# Side-chain replacements in a minibinder against leucine-responsive regulatory protein

The site on leucine-responsive regulatory protein posed a mixed chemical problem. It spanned helix, strand and loop, with nonpolar side chains lying among charged and polar groups, so a binder had to exclude water from the former without leaving the latter unpaired.

Target sequence: MDIDDIDRAILKALQKNGRITNADLAETVGLSPSACSRRLDILEKSGVIEGYTARISPEALGYKMVAIVQISLSGQFARTLAEFEEAVKRCPNIIVCYMVSGVYDYTLRVAAKDLKDYERIHRDWLSALPHVVQINSSFALRPIIERINVGID

Starting binder sequence: GPENEAGLTPKERRKNRAKRRRDRNAFRQGHALQEEYERLAREDGMDPKEANEEFLYEFGLILNRASEAVKAVLAQ

Structure prediction before any mutation:
């Protein structure tokens, strides 16, 4: 898992354009096409590159609301946590969930199309989560930064 | 919702019904508030993006107040 400066340049280029051709990538980082392919293969097989995906606009799919929801549970027994986490996994509108330190036990990111859709999700999914004693909802007013990847030096 | 009520005591079921009622009331207020901000954008020249942001901000407060009331009851 040693990442050298050439590997970092490859990763930076991929962050900017995941559809970059091997020829263009090799030229960008100063390698032959075959050497670049070998390095890329190693990065993929080692798990440094976890995969490739499209970034799809939520707005294009009609998602106009994002809620950041903080949850407190009634207890901290393992069964309590597992039942909550299993219920969370069943809700497709929950796109991120972390168990967190601090005042709350979990934070969720919930995507909804509009207020009517959020009301349905809140009623049918969030209110059905087991063991919940407090729900705090914050609505994302506008995105400032939505990066997937960390910085590469 | 109803999915998690199997095996609950009568007291727990009453608390769940009160929570659902408070949530329904909060969403009713939210829908009215959203219509108000949409009118301001349509009729009074408010920037539609700003109107939506103000709506979301105020609705978050309404929904959290409903949740706080339920928490206070359950803590007793």
């Amino acid at each position: 898992m040693d990442i050298d400066d050439i590997d970092r340049a490859i990763l930076k280029a991929l962050q900017k354009n995941g559809r970059i051709t091997n020829a263009d990538l090799a030229e960008t980082v100063g390698l032959s096409p075959s050497a670049c392919s070998r390095r890329l293969d190693i990065l993929e097989k080692s798990g440094v590159i976890e995969g490739y995906t499209a970034r799809i606009s939520p707005e294009a799919l009609g998602y106009k609301m994002v809620a950041i929801v903080q949850i407190s549970l009634s207890g901290q027994f393992a069964r309590t946590l597992a039942e909550f986490e299993e219920a969370v996994k069943r809700c497709p509108n929950i796109i991120v969930c972390y168990m967190v330190s601090g005042v709350y036990d979990y934070t969720l990111r919930v995507a909804a199309k509009d207020l009517k859709d959020y009301e349905r999700i809140h009623r049918d999914w969030l209110s059905a989560l087991p063991h919940v004693v407090q729900i705090n909802s914050s609505f994302a007013l506008r995105p400032i930064i939505e990066r997937i990847n960390v910085g590469i030096d | 919702g109803p999915e998690n009520e199997a095996g609950l005591t009568p007291k727990e079921r009453r608390k769940n019904r009160a929570k659902r009622r408070r949530d329904r009331n909060a969403f009713r207020q939210g829908h009215a508030l959203q219509e108000e901000y949409e009118r301001l954008a349509r009729e009074d020249g408010m920037d539609p993006k700003e109107a939506n942001e103000e709506f979301l901000y105020e609705f978050g407060l309404i929904l959290n107040r409903a949740s706080e009331a339920v928490k206070a009851v359950l803590a007793q």

All structures and binding effects were computed, not measured. The 76-residue binder met the target mainly through two helices. Each variant was built from and compared with the best design so far, called the template. Replacements always refer to binder residues.

## 1. E3Q and H31R

The model predicted essentially unaltered binding for E3Q with H31R. In helix 1, binder H31 had rested against target L115 and K116 and hydrogen-bonded to E119. Arginine kept L115 and formed a salt bridge with E119 but lost K116, possibly an even trade. Binder loop position 3 made no lasting contact in either form. The template was retained.

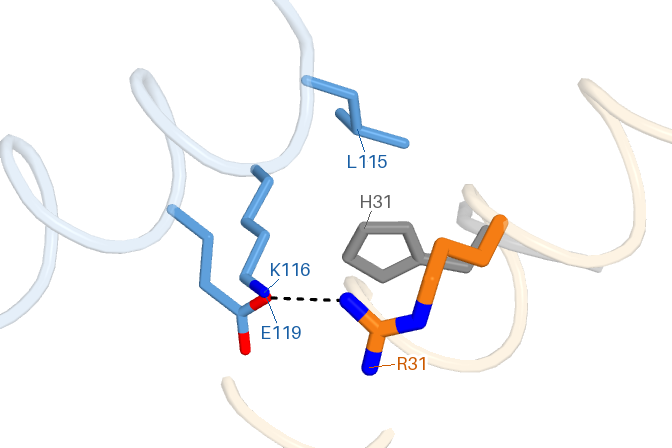
H31R beside target L115, K116 and E119, with the old side chain gray, the new one orange and target residues blue. These views use one predicted model apiece and draw its polar contacts as dashes; the text counts only contacts that most of the models share.

## 2. K19W, L56V and L63F

The variant carrying K19W, L56V and L63F had lower predicted affinity than the template. In helix 1, binder K19 had grazed target S127, whereas tryptophan lay against V132, V133 and Q134. In helix 2, binder F63 added target S137 and F139 to its H122 contact, and binder V56 still met target F139 and L141. Although contacts also appeared elsewhere, binder Q34 left target L115 and binder S67 lost its hydrogen bond to the target I135 backbone. The altered bulk may have shifted the fit, and the variant was dropped.

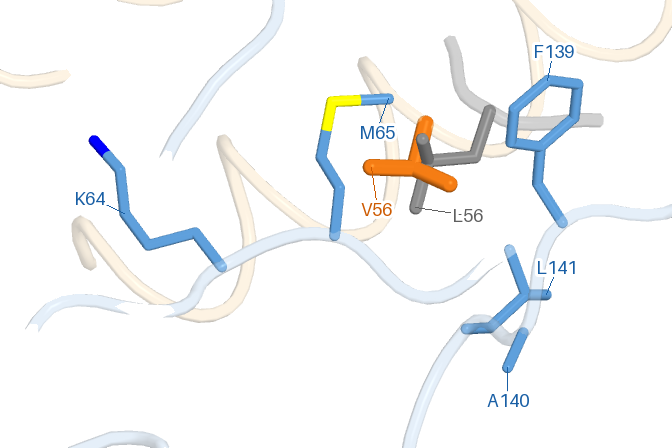
L56V with target F139, A140 and L141.

## 3. E53Q and E68D

Against the template, E53Q with E68D was predicted to leave binding about the same. Glutamine at binder position 53, in helix 2, stayed on target L141 but lacked the charge for the salt bridge to R142. The shorter binder D68 only brushed target Q134, which glutamate had hydrogen-bonded. Neither polar link appeared essential, though new packing of binder Y57 on target L141 may have compensated. Neither replacement was kept.

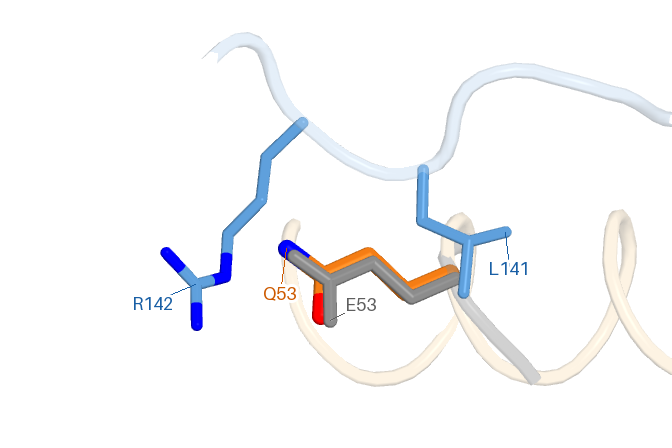
E53Q with target L141 and R142.

## 4. Q34F, K49D and E53L

Q34F, K49D and E53L were together flagged by the model as probably looser than the template. In helix 1, binder F34 only skimmed target L115, against which glutamine had packed. Binder L53 kept target L141 without the R142 salt bridge, and binder position 49 had no stable contact before or after. Since losing that bridge had been tolerated in variant 3, likelier causes included the poorer L115 contact and the separation of binder L63 from target H122. The template stood.

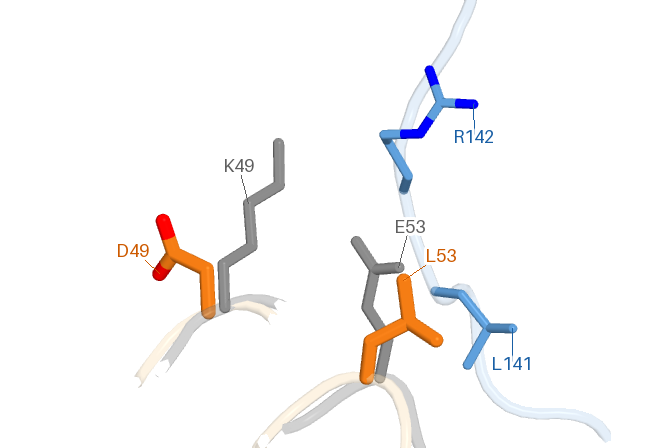
E53L and K49D with target L141 and R142.

## 5. N4A and H31Y

Given N4A and H31Y, the binder was expected to bind much as before. Alanine removed the contact between binder loop residue N4 and target A128. Binder Y31, another ring able to donate a hydrogen bond, reproduced histidine's contacts with target L115, K116 and E119 and added packing on E119. The pair was not carried forward.

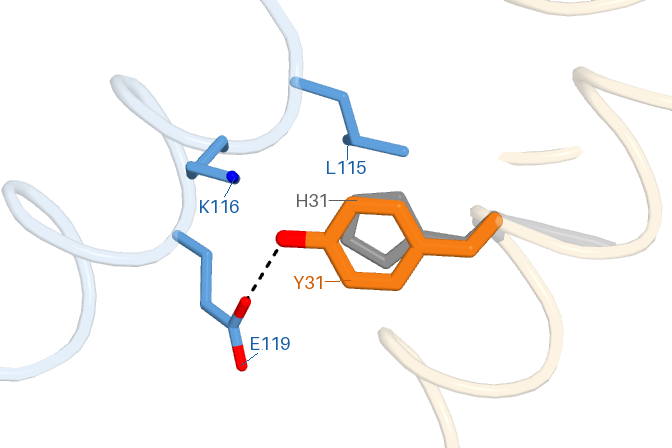
H31Y with target L115, K116 and E119.

## 6. F27L and Q34E

Model output for F27L with Q34E showed severely impaired binding. In helix 1, binder F27 had nestled among target L115, Y118, E119 and H122, and binder Q34 had also met L115. The variant could not be placed reliably on the target, so its contacts were unknown. Losing a broad aromatic face, putting a charge beside a leucine, or both could have been responsible. It was discarded.

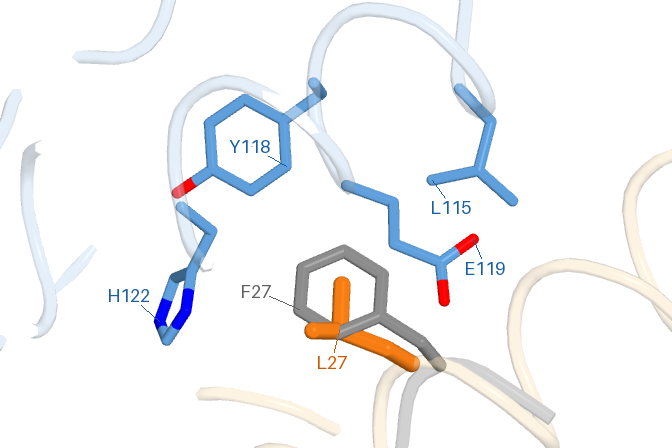
F27L with target L115, Y118, E119 and H122.

## 7. K19V and F55L

With K19V and F55L, computed affinity was lower than the template's. Binder F55, in helix 2, had reached target L115, but the smaller leucine found no steady partner. Valine gave up only the marginal contact of binder K19 with target S127. Binder L56 and L63 also lost target L141 and H122, respectively. Weakened packing along helix 2 was a plausible cause, and the template was kept.

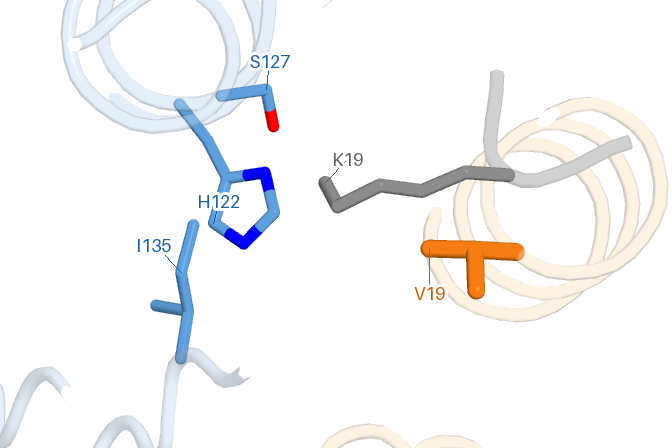
K19V with target H122, S127 and I135.

## 8. K49E and G60A

Relative to the template, K49E with G60A was predicted to give a better binder. In helix 2, binder G60 had scarcely reached target S137 and F139, whereas alanine set its methyl group against the F139 ring. Alanine also favors helices more than glycine does. Binder position 49 held no steady contact either way, making G60A the likelier contributor, although it was not tested alone. This variant became the template.

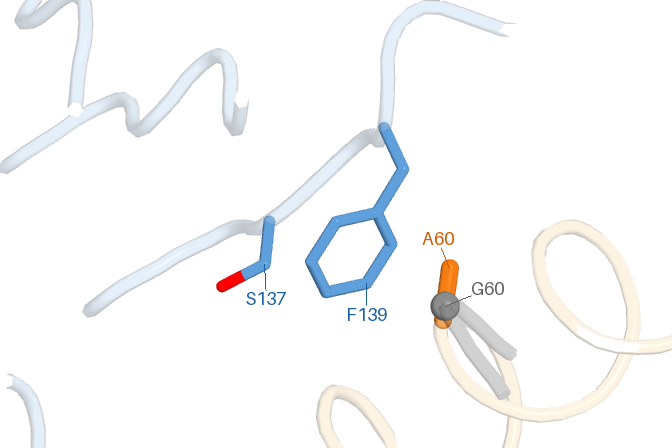
G60A with target S137 and F139.

## 9. L63I and K71P

The prediction flagged L63I with K71P as probably indistinguishable from the template. In helix 2, binder L63 now only grazed target Y118, H122, S137 and F139, and isoleucine did likewise except at Y118. Proline removed the faint contact of binder K71 with target Q134. It usually disrupts helices, but may have been tolerated this near the chain end. Neither replacement was adopted.

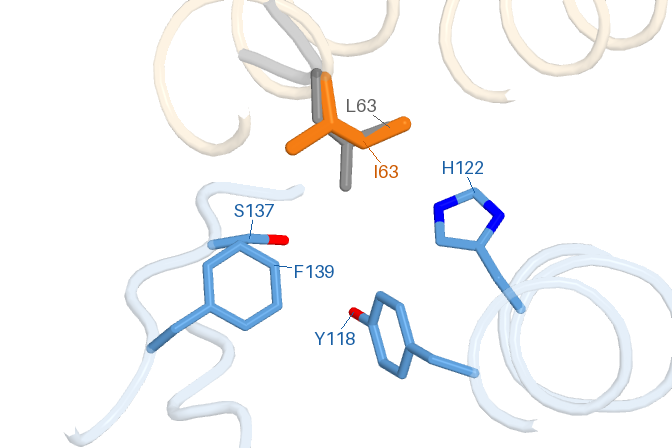
L63I with target Y118, H122, S137 and F139.

## 10. K19L, Q34R and F59R

With K19L, Q34R and F59R, the binder was expected to bind far worse. In the template, binder K19 hydrogen-bonded to target S127, binder Q34 met target L115, and binder F59 spanned target L115 and F139 from helix 2. No dependable bound arrangement emerged for the variant. Burying arginine against these nonpolar residues would be costly, but the individual effects could not be separated. The variant was rejected.

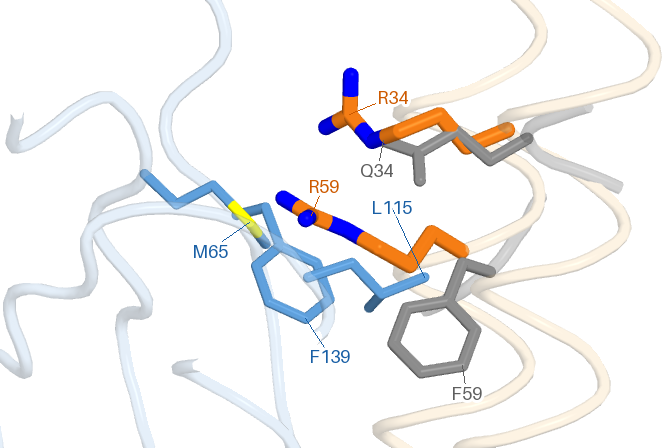
F59R and Q34R with target M65, L115 and F139, the variant overlaid on the template's pose.

## 11. D23Y and E68D

The model returned improved binding for D23Y with E68D. In helix 1, binder Y23 kept aspartate's contact with target H122 and extended to S127. Binder D68 hydrogen-bonded to target Q134, whereas glutamate had no stable partner in this template. Binder K19 switched to the backbone of target S127, and binder L74 gained target V133. Because E68D had brought no evident gain in variant 3, the larger tyrosine surface seemed the likelier cause, though the backgrounds differed. Both replacements entered the template.

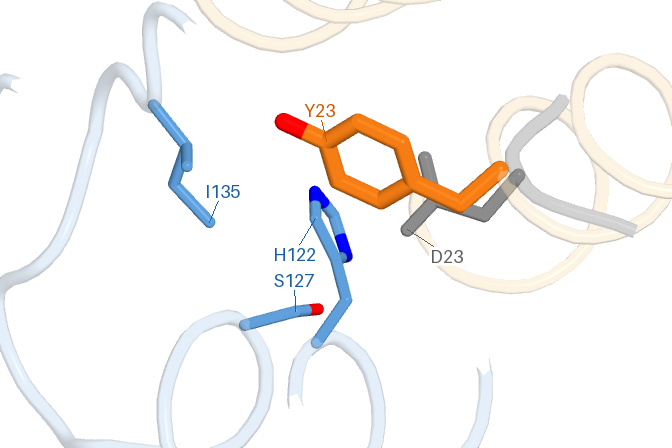
D23Y with target H122, S127 and I135.

## 12. F59L and D68A

The variant with F59L and D68A had a modelled affinity similar to the template's. Binder L59 still spanned target L115 and F139, suggesting, alongside variant 10, that nonpolar character mattered more here than aromaticity. Binder A68 could not hydrogen-bond to target Q134, but binder K71 took up that role. The template was unchanged.

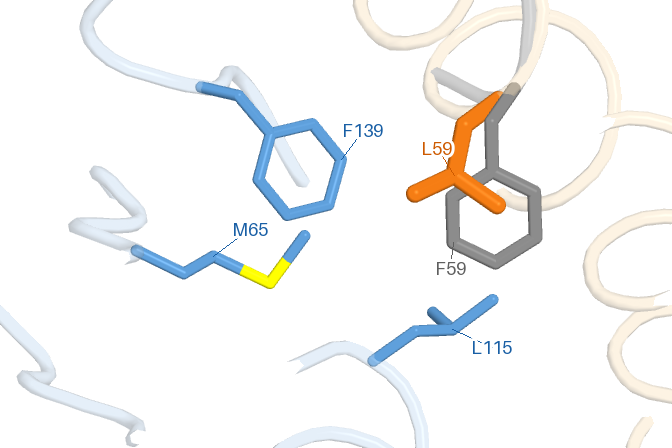
F59L with target M65, L115 and F139.

## 13. H31Y and E53Q

Compared with the template, H31Y with E53Q was predicted to make little difference. As in variant 5, binder Y31 preserved the contacts with target L115 and K116 and the hydrogen bond to E119, while also leaning on E119. Binder E53 had no salt bridge in this template, and the similarly shaped glutamine maintained its packing on target L141. Neither was retained.

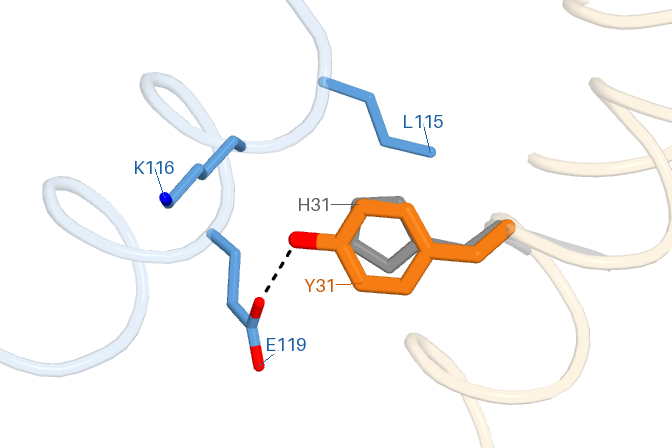
H31Y beside target L115, K116 and E119.

## 14. R22L, E54R and Y57I

The model flagged R22L, E54R and Y57I together as probably tighter than the template. In helix 2, binder I57 settled against target L141, whereas tyrosine had made no lasting contact. Binder positions 22 and 54 had no steady partners before or after. Pairing aliphatic side chains was a plausible benefit, but Y57 had reached L141 in several earlier variants without a gain, so the contact alone did not explain the result. All three replacements were carried forward.

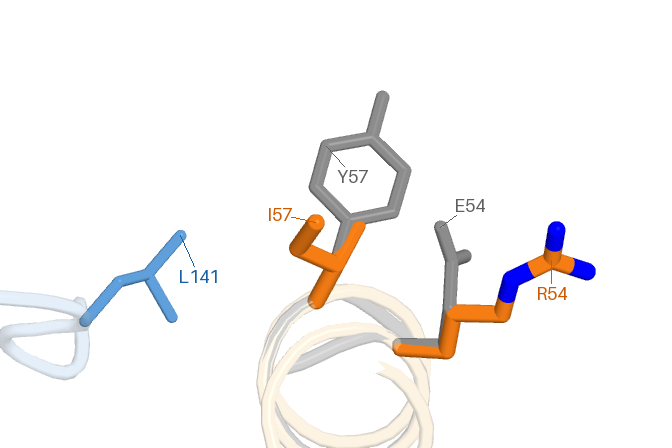
Y57I and E54R with target L141.

## 15. A60L and L74Y

Given A60L and L74Y, the binder was expected to bind less well. These helix 2 positions kept their respective partners, target F139 and V133, and new contacts appeared with target L129, P130 and V132. The contacts therefore offered no clear explanation. Leucine may have been too large for the space that alanine occupied, but the tyrosine could also have contributed. The template was kept.

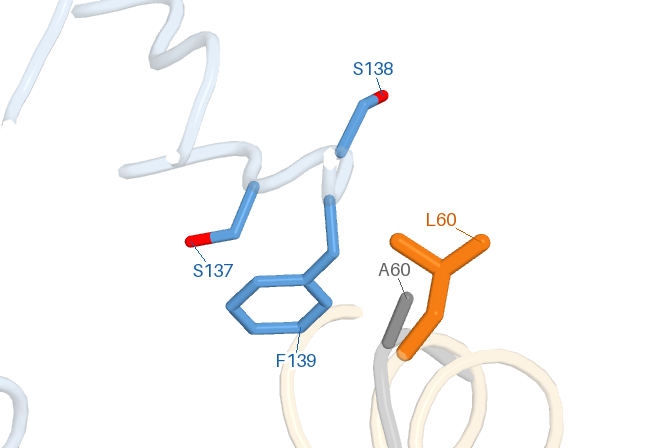
A60L with target S137, S138 and F139.

## 16. F27I and L56E

Model output for F27I with L56E indicated impaired binding. Binder I27 retained target E119 but lost L115, Y118 and H122, consistent with variant 6 in suggesting that an aliphatic side chain could not replace the ring. Binder E56 lost target L141 and brought a carboxylate toward the nonpolar F139. Either change could have been costly, and both were discarded.

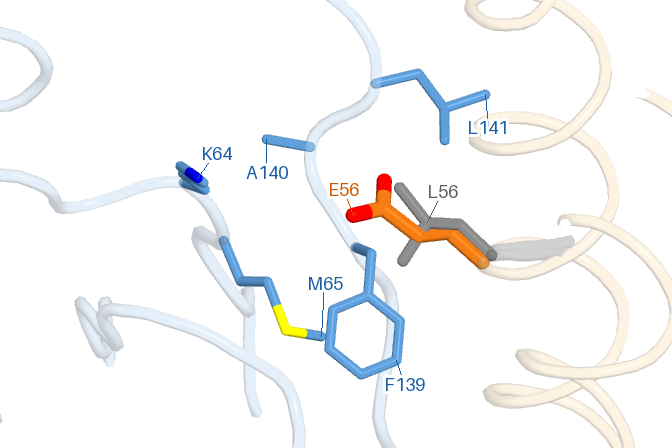
L56E with target F139, A140 and L141.

## 17. Y23T, A60F and L63N

The variant carrying Y23T, A60F and L63N had far lower predicted affinity than the template. Binder T23 lost target S127 and only brushed H122, while binder N63 left H122 for a faint contact with target S137. Binder F60 lay against target S137 and S138 instead of F139. Uncovering H122 and crowding the target strand were both plausible causes, the latter agreeing with variant 15. The variant was dropped.

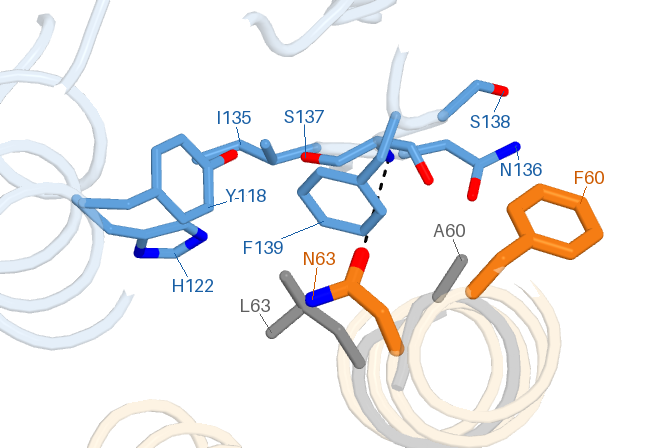
A60F and L63N with target H122, S137, S138 and F139.

## The final design and the target's preferences

The best design was variant 14, which carried R22L, D23Y, K49E, E54R, Y57I, G60A and E68D. It was predicted to bind far better than the starting design, and its interface was modelled with confidence.

Final binder sequence: GPENEAGLTPKERRKNRAKRRLYRNAFRQGHALQEEYERLAREDGMDPEEANERFLIEFALILNRASDAVKAVLAQ

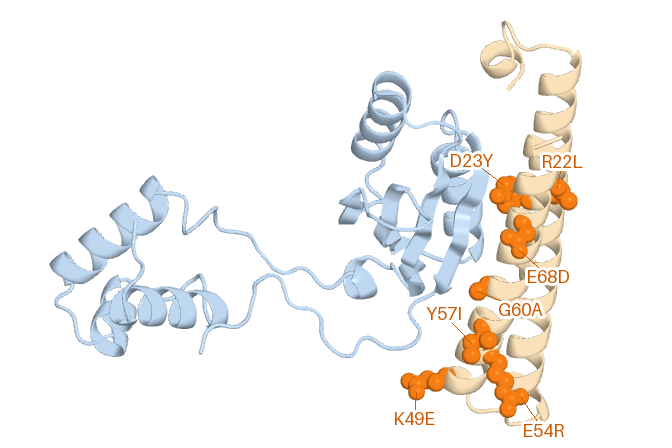
The final complex, with the target pale blue, the binder pale orange and side chains that differ from the start as orange spheres.

Because replacements were always made in groups, preferences at single positions remained inferences. On binder helix 1, the predictions favored aromatic rings against the target's helical face: F27 among target L115, Y118, E119 and H122, and Y23 over target H122 and S127. Binder position 31 accepted histidine, tyrosine or arginine, each able to pair with target E119.

On binder helix 2, they favored a nonpolar surface over target L115, F139 and L141, built from F55, L56, I57, phenylalanine or leucine at 59, and a small alanine at 60. Binder K19, N64 and S67 supplied hydrogen bonds to the target backbone, although the last two were never varied. The polar links from binder positions 53 and 68 appeared dispensable.

The predictions disfavored variants that shrank the binder's rings at 23, 27 or 55, replaced its Q34, put bulk at 60, or introduced charge at 56 or 59 against the target's nonpolar patch.